Side-chain substitutions in a minibinder against a metal-binding protein

The target was a metal-binding protein, possibly a single domain of one, with this sequence: MKKEELVHLHLLLAQLKKYCEENELSCNFAKYNELGISPFQVHRSKEEHKQAVFVLGTELASLMVRSNNHLVSTR

The starting binder was a helical minibinder of 89 residues: SPEEEAFDALLIVIFMNFVKEFEKIISLVEAEIKLSKMSSKRRKLLKKGVKKLKKILKKLKKKLKKLAKPYPPSAIADGKKEIAKRANQ

The predicted pose of the binder on its target:
């Protein structure tokens, strides 16, 4: 993947993170936040953005599992 | 390098699966909106939120399809096997 493609993917995932936060879902993005890497830091390396994308993606996936289990529990 | 190409293919497949799981969750939420009794105002607000999420996922799905295009079908299939293997651990 080219760096520009990774940065765009990172931005789309960050939009999902923002959506989850704005809707007060049970968010835990601690591992991603600890990286201190954002899609707007375009001068960061391709490898740094790739790491951020992987970490953010796994935390979003974990959130989806919790949200699905919550829905089942409340119904 | 072959290692970087394999990792990139795996990353793409991880997010393809992620989009798929998110779309399932959206379908469940849409069914709840349709079936649950709620005020017209609350229903409209929830529908707006779902519509926004669908737009983000549509962009992500389109981007992932473009990113996967240079990779041979065997590399994508290998990534899917790796994800299934890790899900069983």
């Amino acid at each position: 993947m080219k760096k520009e493609e990774l940065v765009h993917l990172h931005l789309l995932l960050a939009q999902l993170k923002k959506y989850c936060e704005e809707n007060e879902l049970s968010c835990n993005f601690a591992k991603y936040n600890e990286l201190g890497i954002s899609p707007f830091q375009v001068h960061r390396s391709k490898e740094e953005h790739k790491q951020a994308v992987f970490v953010l993606g796994t935390e979003l996936a974990s959130l989806m599992v919790r949200s699905n289990n919550h829905l089942v529990s409340t119904r | 390098s072959p290692e970087e190409e394999a990792f990139d293919a795996l990353l793409i497949v991880i997010f393809m699966n992620f989009v798929k799981e998110f779309e399932k969750i959206i379908s469940l939420v849409e069914a709840e909106i349709k079936l649950s009794k709620m005020s017209s105002k609350r229903r409209k607000l929830l529908k707006k939120g779902v519509k926004k999420l669908k737009k983000i996922l549509k962009k992500l799905k389109k981007k992932l399809k473009k990113l996967a295009k240079p990779y041979p079908p065997s590399a994508i299939a290998d990534g899917k096997k790796e994800i299934a293997k890790r899900a069983n651990q």

The site was largely helical and drew on two stretches of the target, roughly M1 to L25 and K46 to V72. It mixed nonpolar residues such as L9, L16, F54 and M64 with polar and charged ones. Nothing here was measured at the bench: both the structures and the outcomes were computed. Each trial was built on, and compared with, the best design so far, called the incumbent.

1. Provided I25->H was present, the binder's predicted hold on the target tightened greatly. In binder helix 1, isoleucine had touched only target M64. Histidine kept that contact, added packing against target Y19 and L25, and formed a hydrogen bond to Y19. A ring that can both pack and bond probably suited this partly polar spot, although contacts also shifted elsewhere. The variant became the incumbent.

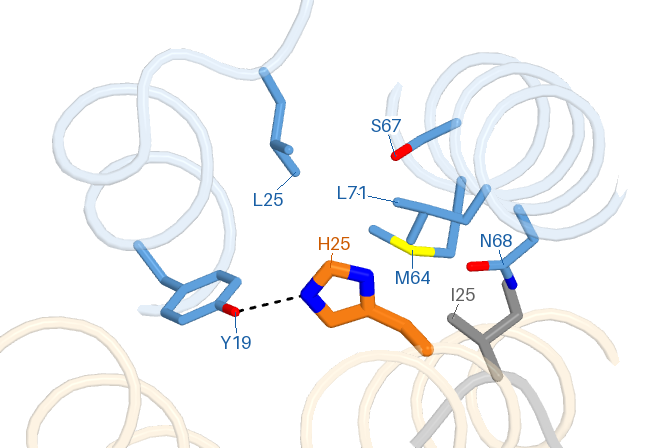
Binder I25->H, with the old side chain in gray, the new one in orange, and target residues including Y19, L25 and M64 in blue. Throughout, dashed lines are the polar contacts of just the one model drawn; the text goes by what most predictions agree on, which may be fewer bonds.

2. In the E21->Q variant, predicted recognition of the target was about equal to the incumbent's. Glutamine, like glutamate, lay against target M64 and V65 and hydrogen-bonded to N68. Shape and hydrogen bonding apparently mattered more here than charge. The binder kept E21.

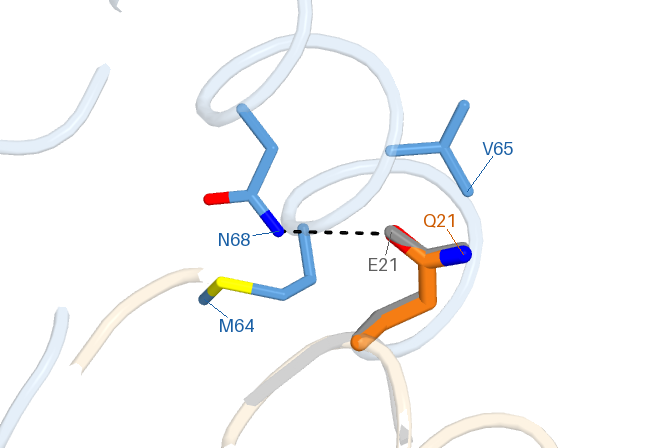
Binder E21->Q beside target M64, V65 and N68.

3. Grafting F22->P and E32->F onto the incumbent sharply loosened its modelled grip. Binder F22 had rested on target L16, C20 and M64, whereas E32 had only grazed target L71. The variant could not be placed reliably, so its contacts were unknown. Proline plausibly disrupted helix 1 as well as removing an aromatic ring, but neither substitution was tested alone. Both were dropped.

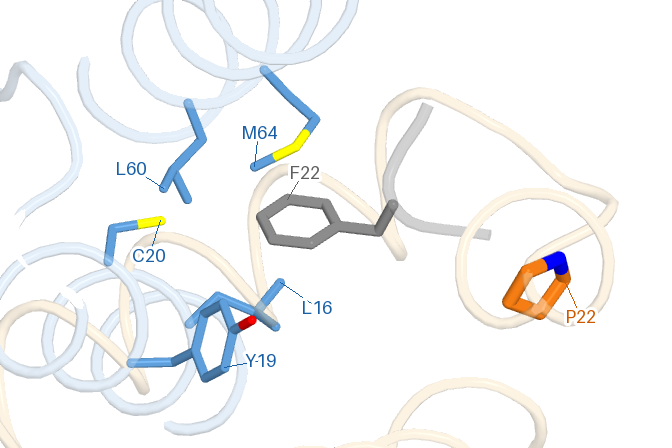
Binder F22->P, laid onto the earlier design's pose, near target L16, C20 and M64.

4. For the variant with E21->L and H25->V, the interface was predicted to bind far worse. Binder E21 and H25 had hydrogen-bonded to target N68 and Y19 respectively, which aliphatic side chains cannot do. Losing those bonds was a likely cause, though no dependable model of the complex emerged and the two effects could not be separated. The incumbent stood.

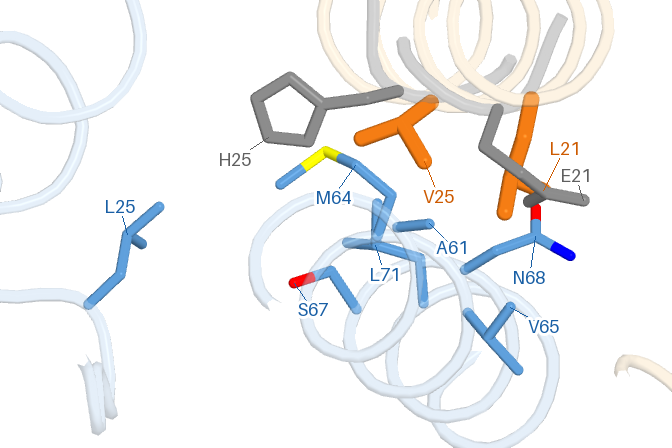
Binder E21->L and H25->V among target L25, M64, V65 and N68.

5. With I14->L present, the predicted hold stayed about the same. In helix 1, isoleucine had contacted target F54, and leucine reached G57 and T58 as well. A wider spread of contacts thus brought no clear advantage, and I14 stayed.

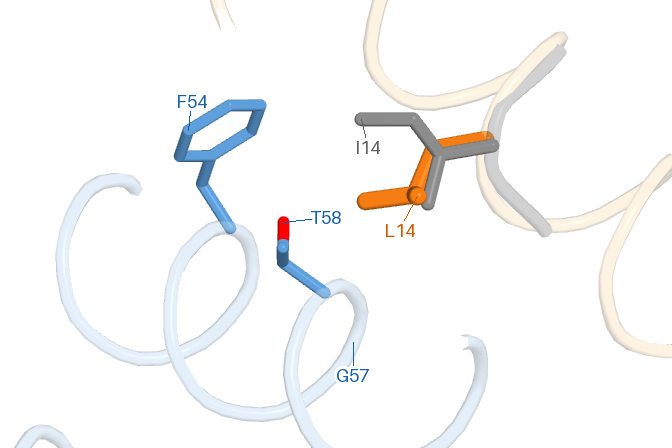
Binder I14->L facing target F54, G57 and T58.

6. In the variant with A31->K and G49->I, computed recognition was far poorer than in the incumbent. Binder A31 had brushed target R75, while lysine found no lasting partner. In helix 2, isoleucine pressed against target Y19, which glycine had scarcely reached. The added bulk may have disturbed this partner of binder H25, but the contacts did not clearly explain so large a loss. Neither substitution was kept.

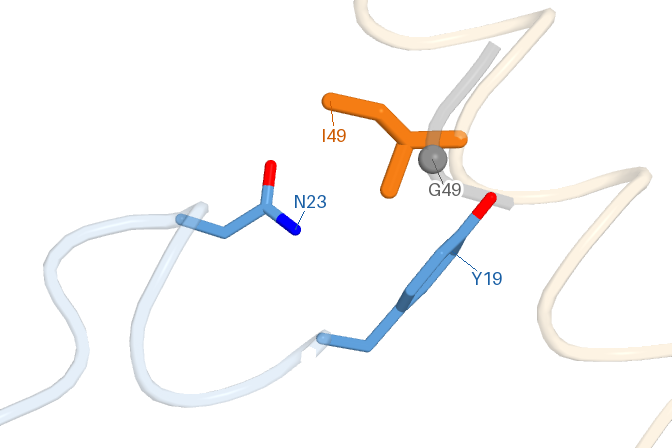
Binder G49->I next to target Y19 and N23.

7. Grafting K52->F onto the incumbent left its predicted grip essentially unchanged. This helix 2 position gave up a salt bridge to target E22 and instead lay against target Q15 and Y19. The new packing may have roughly offset the lost charge pair. K52 was retained.

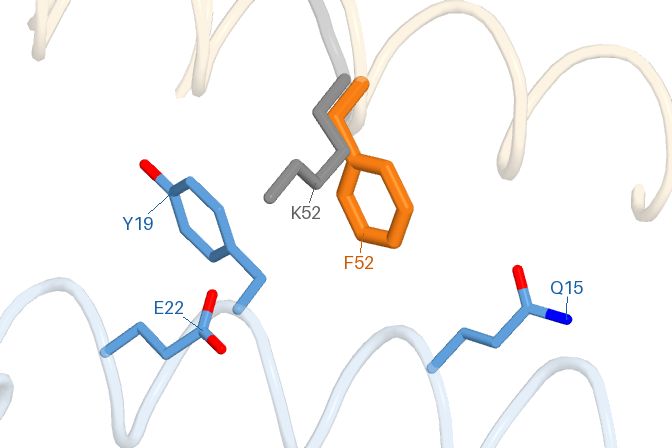
Binder K52->F with target Q15, Y19 and E22.

8. For the F18->S variant, the interface was expected to bind much as before. In helix 1, phenylalanine had contacted target L13, L16, G57 and A61, whereas serine only skimmed G57, L60 and A61. The ring therefore seemed dispensable, perhaps helped by binder F15 settling against target G57. The incumbent was unchanged.

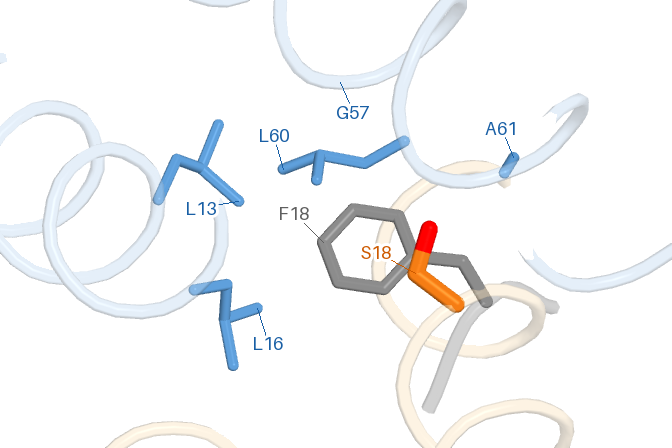
Binder F18->S amid target L13, L16, G57, L60 and A61.

9. Once L57->G was present, the modelled hold loosened. Binder L57 had made only glancing contact with target L16, and glycine made no steady contact at all. Since glycine favors helices poorly, the cost may have come from a less stable helix 2; packing also shifted at binder F18, E21 and F22. The leucine stayed.

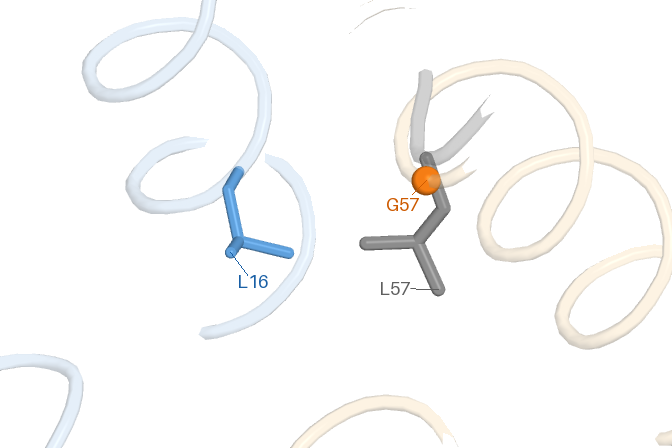
Binder L57->G near target L16.

10. In the variant with I14->Q and F18->V, predicted recognition improved over the incumbent. Binder position 14 exchanged packing on target F54 for packing on G57 and a hydrogen bond to T58. Valine kept contact with target G57 and A61 but no longer reached L13 or L16. An amide suits a threonine hydroxyl, and a compact side chain may have let the helices sit closer, but neither change could be credited alone. Both were carried forward.

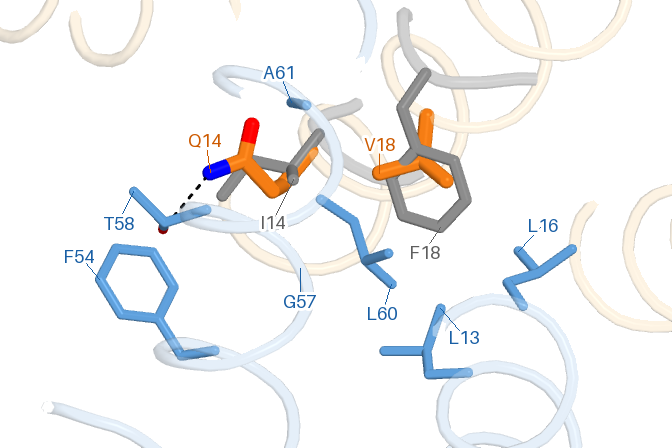
Binder I14->Q and F18->V opposite target F54, G57, T58 and A61.

11. Grafting L11->I and P70->Q onto the incumbent improved its computed grip. In helix 1, isoleucine kept leucine's contacts with target K50 and F54 and added V53. Glutamine lightly touched target E5, where proline had lacked a steady partner, and neighboring binder Y71 gained a hydrogen bond to the backbone of target M1. Better nonpolar fit, a more relaxed end to helix 2, or both could have been responsible. The pair entered the incumbent.

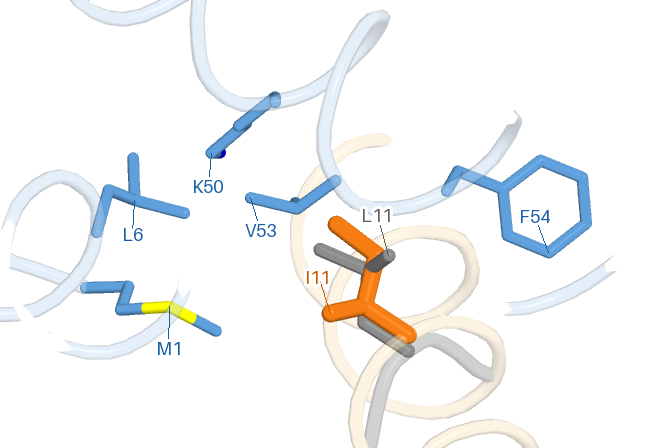
Binder L11->I beside target M1, K50, V53 and F54.

12. For the variant with L10->M and L53->V, predicted binding was little different. Methionine lay against target F54, which leucine had only brushed, and valine preserved the contact of binder position 53 with target Y19. Both exchanges kept nonpolar character, which probably explained the tolerance. Neither was adopted.

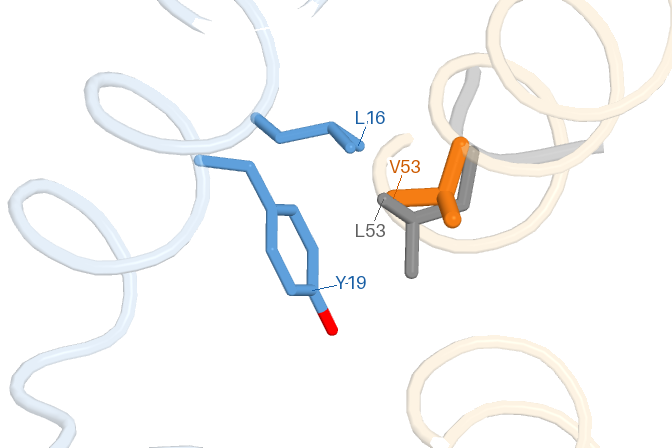
Binder L53->V alongside target L16 and Y19.

13. With I12->W and R86->W present, the predicted hold loosened. Binder I12 and R86, in helices 1 and 3, had grazed target M1 and F54 respectively, and neither tryptophan made a stable target contact. Binder D8 lost its salt bridge to target K50, and binder F7 and I11 lost some packing. One or both bulky rings may have displaced this part of helix 1. The variant was set aside.

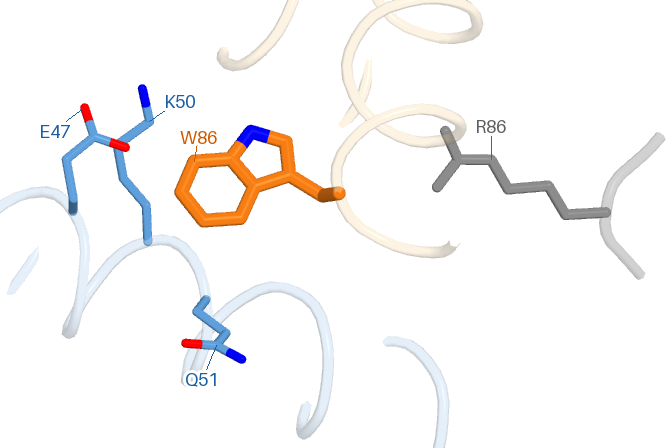
Binder R86->W near target E47, K50 and Q51, with the old binder laid onto the new pose.

14. In the F15->L variant, modelled recognition was better than in the incumbent. Leucine kept contact with target L9 and L13 while giving up V53. Other contacts rearranged, with binder I11, Q14 and V18 newly reaching target M1, F54 and L60 respectively. The smaller side chain perhaps let helix 1 seat more comfortably. This variant became the incumbent.

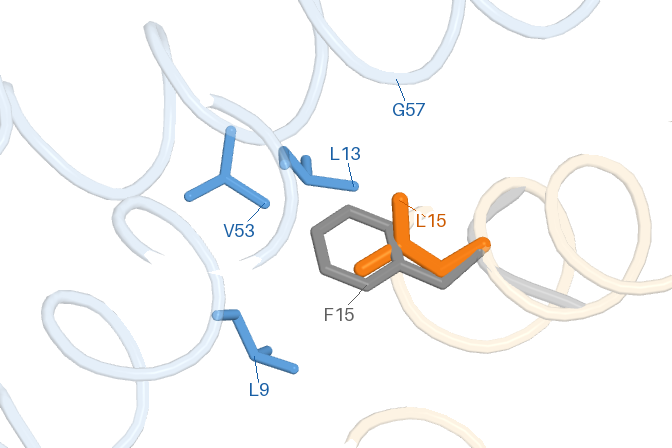
Binder F15->L among target L9, L13, V53 and G57.

15. Grafting L67->W and R86->I onto the incumbent left its expected grip about the same. In helix 2, tryptophan retained contact with target M1 and L9 but not E5, while position 86 lost its faint contact with target F54. Packing gained elsewhere may have balanced the contacts that binder D8 and I11 lost with target M1. Neither substitution was carried forward.

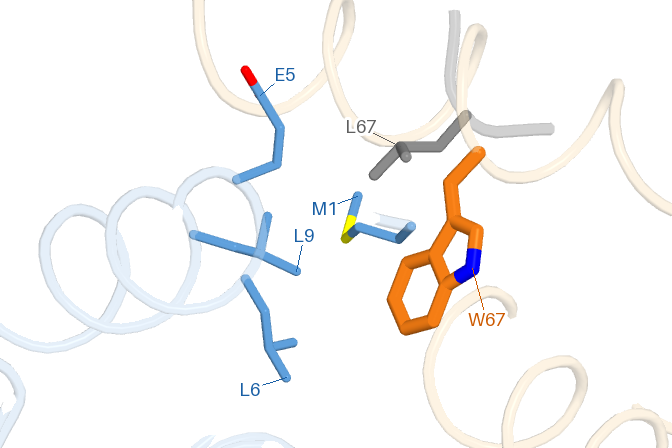
Binder L67->W next to target M1, E5, L6 and L9.

16. For the I83->M variant, the interface was predicted to bind about as well as before. In helix 3, methionine made lighter contact with target F54 than isoleucine had, while binder L10 came to rest on that ring, possibly compensating. I83 remained.

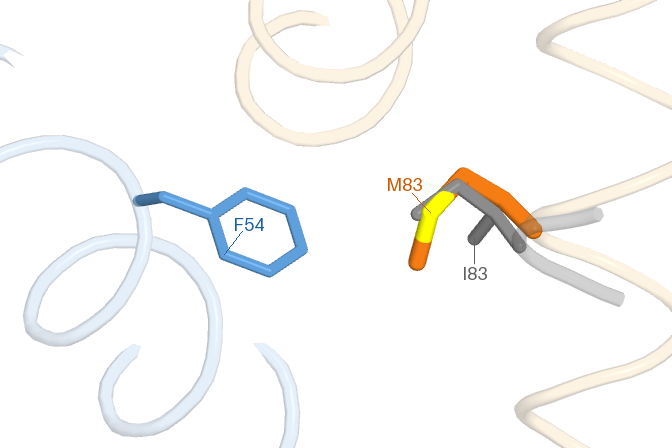
Binder I83->M beside target F54.

The best design overall came from trial 14 and was predicted to bind far better than the start. It carried L11->I, I14->Q, F15->L, F18->V, I25->H and P70->Q, giving this sequence: SPEEEAFDALIIVQLMNVVKEFEKHISLVEAEIKLSKMSSKRRKLLKKGVKKLKKILKKLKKKLKKLAKQYPPSAIADGKKEIAKRANQ

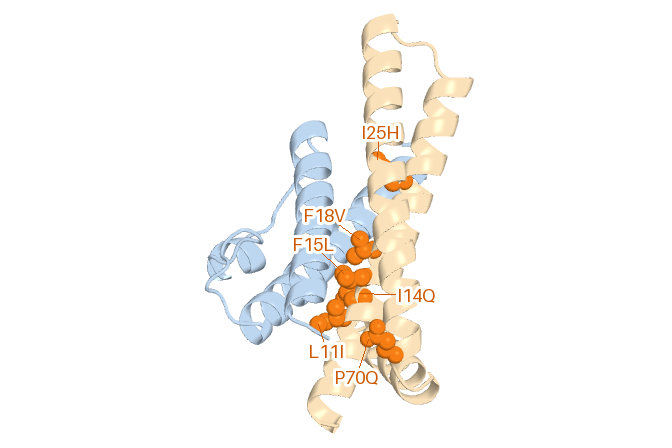
The final complex, with the target in pale blue, the binder in pale orange, and side chains that differ from the start as orange spheres.

The predictions favored an interface carried mainly by binder helix 1. Its nonpolar residues were F7 and I11 against target K50 and F54, L15 against target L9 and L13, V18 against target G57 and A61, and F22 against target L16 and M64. Leucine was preferred to phenylalanine at position 15, and position 18 needed no large ring. Among polar binder residues, H25 bonding to target Y19 had the clearest support. Binder Q14 bonded to target T58, either glutamate or glutamine at position 21 served target N68, and binder E4 and D8, never varied, paired with target K50. Helix 2 supplied further nonpolar packing through L53, I56, L60 and L67.

The predictions disfavored glycine at binder position 57. From paired substitutions only, they also cautioned against proline at 22, aliphatic residues at both 21 and 25, added bulk at 49, and tryptophans at 12 and 86. Overall, they favored intact helices, well-fitted nonpolar side chains and matched hydrogen-bonding partners over sheer size.